# Reading a nanobody interface on arsenate reductase

## The surface under the binder

The binder covers a surface built from a helix near the end of the target chain, a neighbouring strand, a short loop and part of a second helix. The target is bacterial arsenate reductase, an enzyme that reduces arsenate to arsenite. The binder is a nanobody, numbered here sequentially along its chain.

Target sequence: MSEFQIYHNPRCSKSRATLALLQEHGVEPEVIPYLEQPLSAAALKRLLKKLAVPASALIRRGEPEFKAAGLHAASSEAELLAAMAAHPKLMERPVVARGERAVIGRPPENVLALLD

Starting nanobody: QVQLVESGGGLVQAGGSLRLSCAASGFISSSAYFHWYRQAPGKEREWVAAISGSSGSTHYADSVKGRFTISRDNAKNTVYLQMNSLKPEDTAVYYCNVFGFPTRRSSESYWGQGTQVTVSS

Predicted structure:
Amino acid sequence: MSEFQIYHNPRCSKSRATLALLQEHGVEPEVIPYLEQPLSAAALKRLLKKLAVPASALIRRGEPEFKAAGLHAASSEAELLAAMAAHPKLMERPVVARGERAVIGRPPENVLALLD
Amino acid sequence: QVQLVESGGGLVQAGGSLRLSCAASGFISSSAYFHWYRQAPGKEREWVAAISGSSGSTHYADSVKGRFTISRDNAKNTVYLQMNSLKPEDTAVYYCNVFGFPTRRSSESYWGQGTQVTVSS
Repeated sequence: MSEFQIYHNPRCSKSRATLALLQEHGVEPEVIPYLEQPLSAAALKRLLKKLAVPASALIRRGEPEFKAAGLHAASSEAELLAAMAAHPKLMERPVVARGERAVIGRPPENVLALLD
Repeated sequence: QVQLVESGGGLVQAGGSLRLSCAASGFISSSAYFHWYRQAPGKEREWVAAISGSSGSTHYADSVKGRFTISRDNAKNTVYLQMNSLKPEDTAVYYCNVFGFPTRRSSESYWGQGTQVTVSS
């Protein structure tokens, strides 16, 4: 099976473009429908470790759920993780993981770094 | 830390050629990917080409295949974009980007300030 996973939203053009780019290079990743199968806070923490970014770089600040959850610029790492676990729409997409590394496919071509 | 400086832009007639350069200062992992992006007025930034720092593998957007060539001079820490058979629709600000994993536990993305390319009909 593929060593690649994509946290995918099929309604998102960047998520579709990233998946297509992987397939163009002969990769058929495991597709994770994170909106229907939300990641726990622990799973998000592990994903952030692979991404090597803070939660603030993964969370979508422009969604109504961001303000509704009481989040702001000074929100703690733990608060951001809990919010993304409770409201999966807050998680930026797509995320592509391979082993101990991951990238956010924005722009989609960032995923090329995982092919080497 | 890492700075990217694009150069070589300018005004050129359709059918002409330009070579863009992206000079990098600071340390960049040999495993990083160098990218060219472009942004025309009123449009989203679009990807143009990439080259792997390690394998030298190249990748191109369909709109530029056969006309543009990306290359790298490791000794000068510089990436080039040779643009041939230029069209008015190639008019944009061209940005250099480096993306990769400088360590096993980190990822980094660096952008240049851009260089203007204008193709007159």

Target residues L112, A113 and L114 offer greasy helix surface, with N110 and E109 beside them and acidic D116 at the chain's end. R101 and V103 lie on the strand, L51 to V53 around the loop, and H25 on the second helix. In the starting nanobody, Y33 (CDR1) and F99 and F101 (CDR3) supply much of the packing, while S52 and S54 (CDR2) H-bond to D116.

Structures and outcomes alike are computed: each effect below comes from a structure prediction model's score for the interface, not from a laboratory measurement. Each candidate is compared with the reference, the best design so far.

## CDR1 and CDR2 near the helix end

What if the reference takes S31R and Y33W in CDR1 together with F99L in CDR3?

Result: predicted binding is greatly reduced, and the reference stays. Y33 packed on L112, A113 and D116 and H-bonded to D116; F99 packed on V103, N110 and A113. The model finds no reliable placement for the new trio. Leucine gives up F99's aromatic ring, which may contribute, but the three effects cannot be separated.

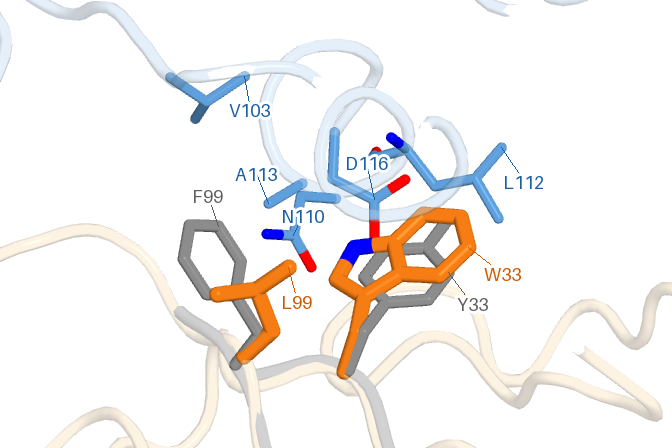
Close-up of Y33W and F99L laid onto the earlier design's pose, with the old side chains gray, the new ones orange and target residues V103, N110, L112, A113 and D116 blue. Here and below, any dashes link polar atoms that lie close in one sampled model; the text follows the consensus of the predictions, so the two can differ.

What does a single CDR2 substitution, S52M, do?

Result: it is predicted to weaken binding severely, so the reference is kept. S52 H-bonds to D116. Methionine's side chain cannot form an ordinary H-bond of that kind, a plausible part of the loss, though the variant has no dependable modelled contacts to examine.

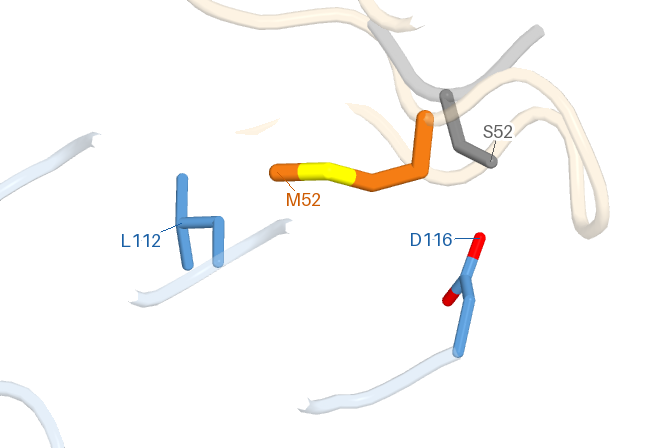
Close-up of S52M laid onto the earlier design's pose, with target residues L112 and D116.

## CDR3 against the loop and strand

Can a large aromatic replace a small polar residue in CDR3, through S107Y?

Result: predicted binding is essentially unchanged, and the reference remains. The side chain of S107 H-bonded to the backbone of L51; Y107 only grazes L51 and A52, and F101 loses its packing on L114. Perhaps the ring's light contact offsets the lost H-bond.

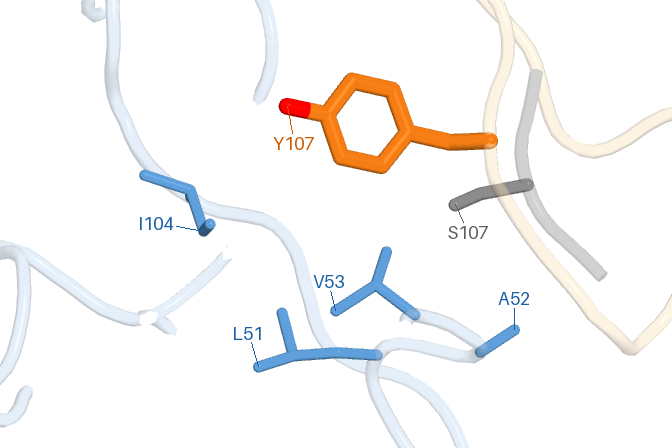
Close-up of S107Y, with target residues L51, A52, V53 and I104.

What about exchanging one aromatic for a larger one, F101W, also in CDR3?

Result: this substitution is predicted to strengthen binding clearly, and F101W becomes part of the reference. W101 keeps the whole footprint of F101: R101, V103, A113 and L114 of the target. The gain comes even though H59 stops packing on H25. Tryptophan's larger aromatic surface probably suits this mostly greasy patch.

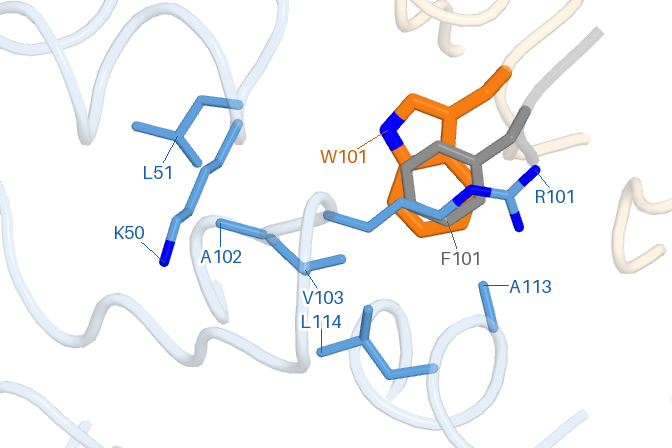
Close-up of F101W, with target residues K50, L51, R101, A102, V103, A113 and L114.

## CDR2, CDR1 and the helix face

Would S57Y give CDR2 a useful aromatic?

Result: it is expected to hurt binding badly; the reference does not change. S57 had no lasting contact with the target, and the tyrosine variant yields no trustworthy pose. The contacts therefore do not explain the drop.

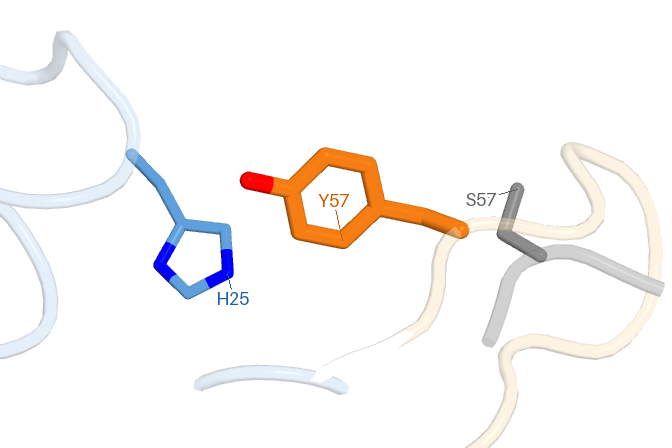
Close-up of S57Y, with target residue H25.

Does S52M fare differently now that W101 is in the reference?

Result: no, predicted binding again falls sharply, and the reference stands. S52 still H-bonds to D116 in this background. As before, the loss of a polar partner for an acidic residue is a reasonable suspect, but the variant's own placement is too uncertain to confirm it.

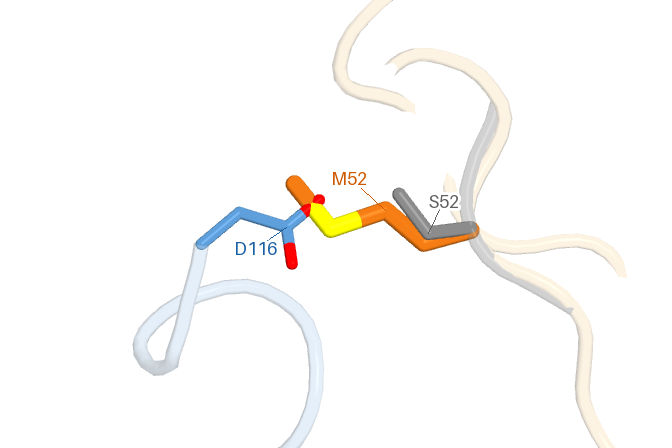
Close-up of S52M laid onto the earlier design's pose, with target residue D116.

What if S31E in CDR1 is paired with F99S in CDR3?

Result: the pair is predicted to weaken binding by a large margin and is not carried forward. S31 only brushed the target's R101, whereas F99 packed on V103, N110 and A113. Serine is too small and polar to replace that aromatic packing, which may matter here; the share due to S31E is unknown.

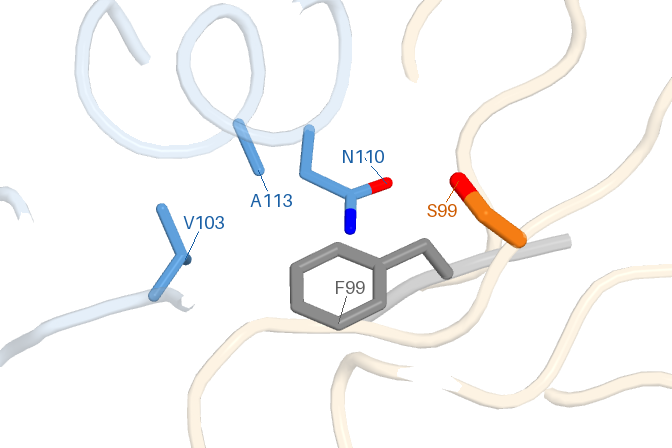
Close-up of F99S, with target residues V103, N110 and A113.

What follows from Y33V in CDR1 combined with R105F in CDR3?

Result: predicted binding is plainly improved, and both substitutions enter the reference. V33 keeps the packing on L112 and A113 but gives up both contacts with D116; F105, like R105, only skims A52. The modelled pose shifts: H35 gains packing on P107 and an H-bond to N110, W47 also reaches P107, and the H-bonds from S52 to D116 and from H59 to H25 disappear. A small greasy valine may fit the helix better in the new pose, but neither substitution can be credited alone.

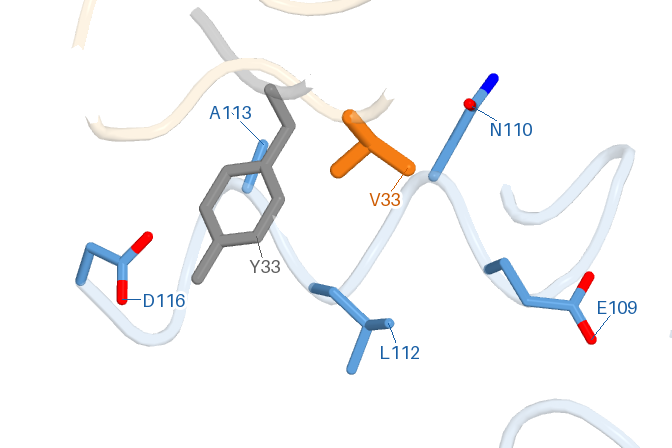
Close-up of Y33V, with target residues E109, N110, L112, A113 and D116.

Does positive charge help CDR1, through S30R and S31R?

Result: predicted binding is about level, so the reference is retained. R30, like S30, lies only lightly against D116. S31 packed on D116, but R31 sits near R101, a like charge. H35 loses P107, while the backbone of S107 gains an H-bond with that of A52. Possible attraction to D116 and repulsion from R101 may roughly cancel.

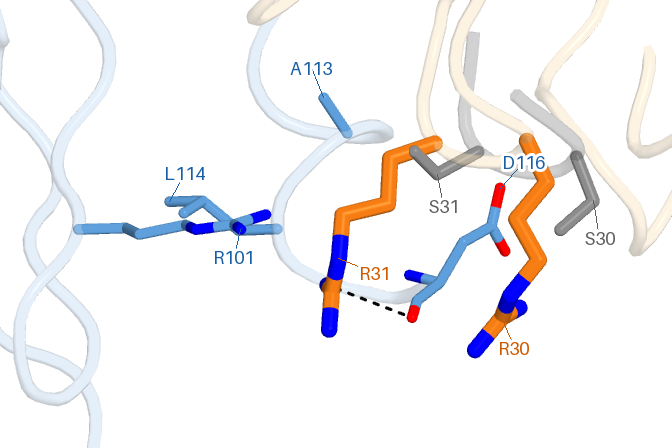
Close-up of S31R and S30R, with target residues R101, A113, L114 and D116.

## F99 and its neighbours

Can two tyrosines serve, with S52Y in CDR2 and F99Y in CDR3?

Result: the substitutions are expected to hurt binding strongly, and the reference holds. S52 now packed on L112, and F99 on V103, N110 and A113. No credible pose emerges for the pair. Tyrosine keeps an aromatic ring but adds a polar hydroxyl, perhaps unwelcome at position 99; S52Y may equally be responsible.

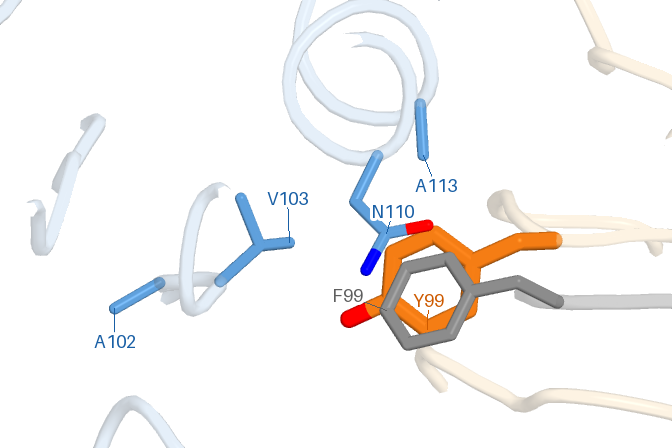
Close-up of F99Y, with target residues A102, V103, N110 and A113.

And F99K with R104M, both in CDR3?

Result: predicted binding drops heavily, leaving the reference as it was. R104 sat near the target's R101, so removing its like charge might seem useful. F99K, however, puts a charged chain where an aromatic packed on V103 and A113, a likely cost, although the pair was not separated.

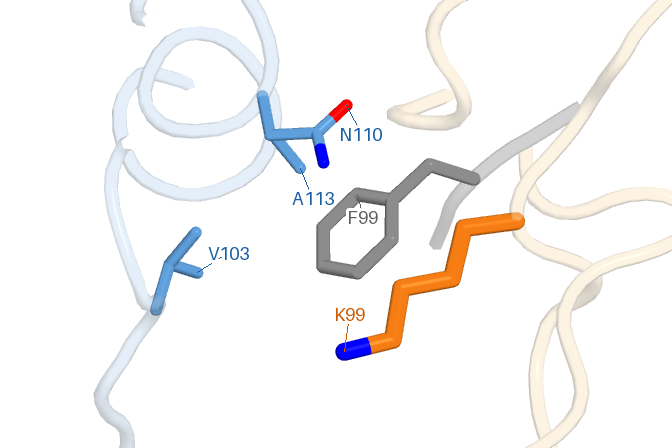
Close-up of F99K laid onto the earlier design's pose, with target residues V103, N110 and A113.

## Around D116 and the target loop

What if S31G trims CDR1 while S55K adds a charge to CDR2?

Result: predicted binding is unchanged to any meaningful degree, and the reference stays. S31 packed on D116; G31 only grazes A113 and D116. Neither S55 nor K55 makes a lasting contact. The S31 contact may therefore carry little weight by itself.

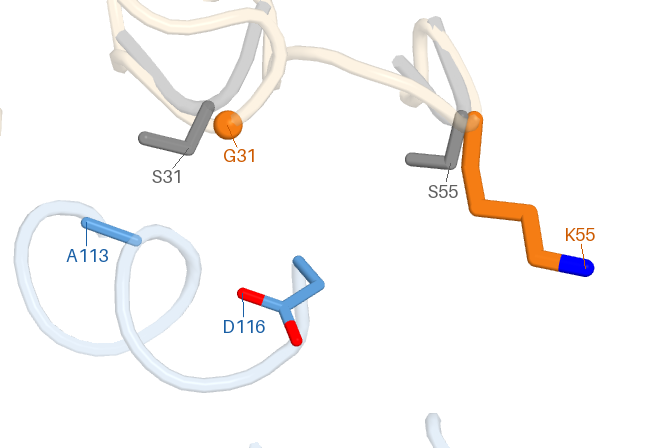
Close-up of S31G and S55K, with target residues A113 and D116.

Do F105E and S107R alter the CDR3 end facing the loop?

Result: predicted binding remains about the same, with no change of reference. F105 merely skimmed A52, and E105 touches nothing steadily. S107 had no steady contact in this pose, while R107 packs on V53; H35 loses P107. Small gains and losses may balance at this loosely held edge.

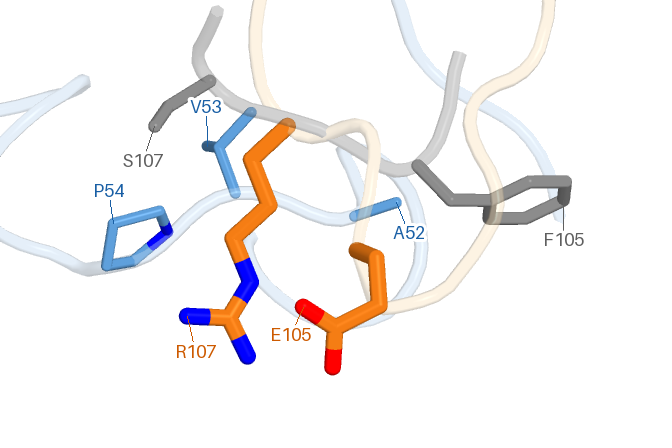
Close-up of S107R and F105E, with target residues A52, V53 and P54.

## CDR2 over H25

What do two charges in CDR2, S55K and S57E, accomplish together?

Result: the pair is predicted to strengthen binding plainly, and both join the reference. S57 had brushed H25 and L112; E57 H-bonds to H25. K55 comes lightly against D116, its opposite charge. These polar contacts may outweigh the lost packing of H35 on E109 and H59 on L112, but their shares are unknown.

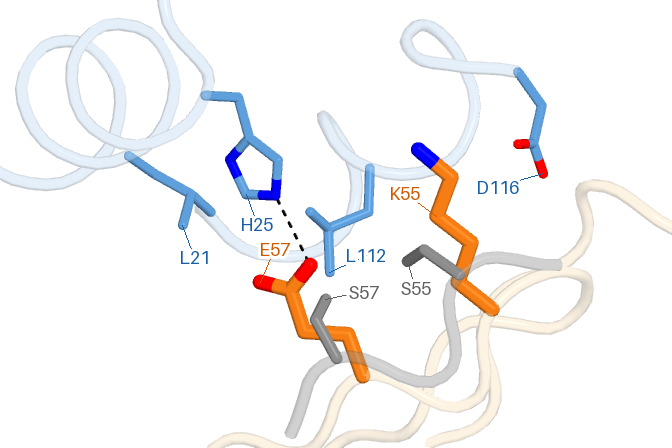
Close-up of S57E and S55K, with target residues L21, H25, L112 and D116.

Can CDR2 now take S52M, G53A and E57Y together?

Result: predicted binding is clearly improved again, and all three are carried forward. M52 packs on L112 and D116, where S52 packed on L112 alone. Y57 trades the H-bond to H25 for packing on H25, L112 and L115. A53, like G53, touches nothing steadily. S30 gains an H-bond to D116, while H35 packs on E109 and K55 on D116. Larger, greasier side chains probably suit the leucines, though only the set was tested.

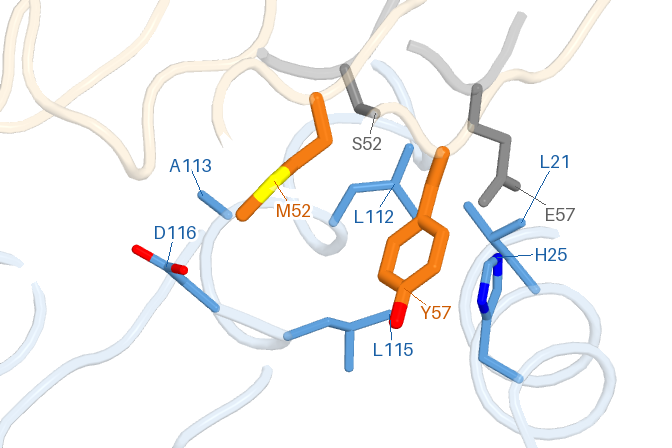
Close-up of E57Y and S52M, with target residues L21, H25, L112, A113, L115 and D116.

## CDR3 revisited

Could flexible methionine stand in for the ring, through F99M alone?

Result: it is predicted to weaken binding, and the reference is kept. M99 retains N110 but loses V103 and A113. W101 also loses its packing on those two residues, and S30 its H-bond to D116. The absence of an aromatic ring probably loosens this patch.

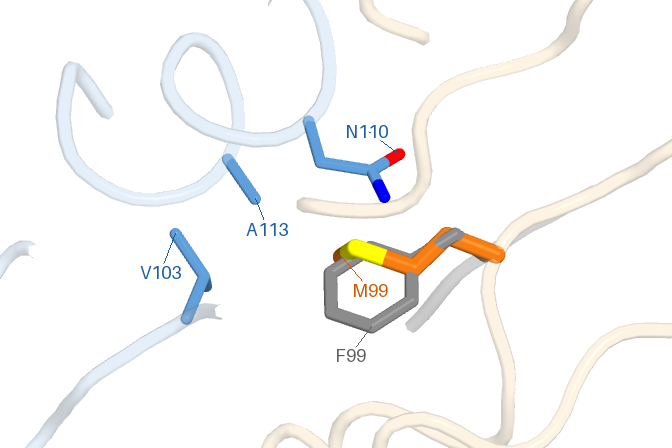
Close-up of F99M, with target residues V103, N110 and A113.

What if Y57T in CDR2 joins S106F and S107Y in CDR3?

Result: predicted binding is greatly reduced, and the reference stands. T57 keeps H25 but loses L112 and L115. Y107 packs on A52 and V53, but the S107 side chain's H-bond to the L51 backbone and the backbone pairing with A52 are gone. F106 adds no steady contact. H59 gains an H-bond to H25, while S30, M52 and K55 lose contacts with D116. Small T57 may be too short to hold the leucines, though the trio leaves this unproven.

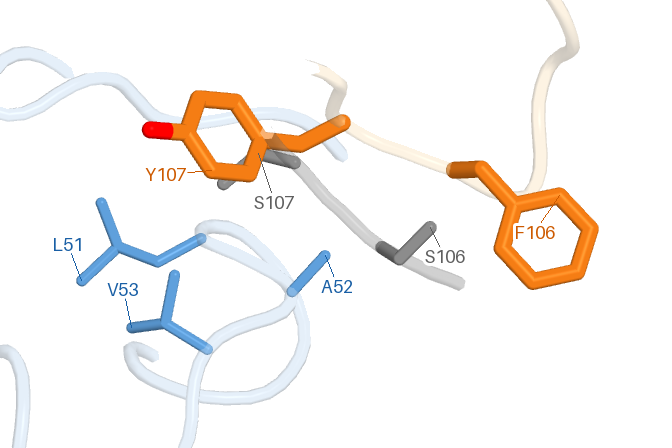
Close-up of S107Y and S106F, with target residues L51, A52 and V53.

The reference at this point is the overall best. It combines Y33V, S52M, G53A, S55K, S57Y, F101W and R105F, and its predicted binding is far stronger than the start's.

Final nanobody: QVQLVESGGGLVQAGGSLRLSCAASGFISSSAVFHWYRQAPGKEREWVAAIMASKGYTHYADSVKGRFTISRDNAKNTVYLQMNSLKPEDTAVYYCNVFGWPTRFSSESYWGQGTQVTVSS

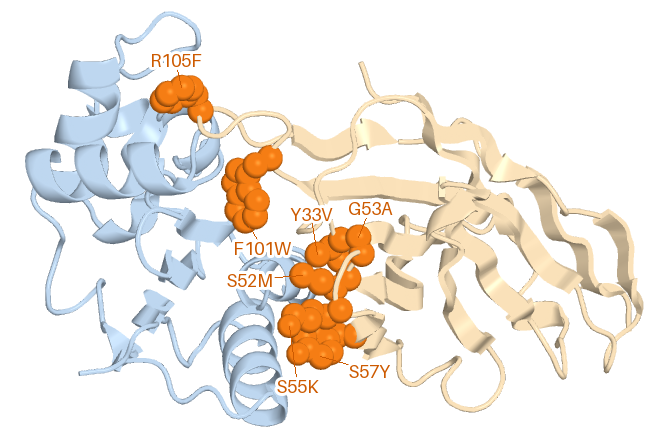
The whole final complex, with the target pale blue, the binder pale orange and the side chains that differ from the start shown as orange spheres.

## What this target wants from a binder

The predictions favor aromatic packing from CDR3. Phenylalanine at 99 sits against V103, N110 and A113; methionine alone weakens predicted binding there, and leucine, serine, tyrosine and lysine all appear in losing combinations. At 101, tryptophan is the clearest single gain, covering R101, V103, A113 and L114.

Around L112, they favor greasy side chains that work together: V33, M52 and Y57 in the final design, with Y57 also reaching H25 and L115. Context matters, since S52M and S57Y each fail alone in earlier backgrounds, and V33 was only tested alongside F105.

Near D116, small polar residues at 30, 31 and 54 and a lysine at 55 fit the final model. Extra arginines at 30 and 31 bring no predicted benefit, and R31 approaches the target's R101. At the loop, S107 can H-bond to L51, yet replacing it alone with tyrosine changes little. The main things to avoid are losing the ring at 99 and judging a CDR2 substitution without its neighbours.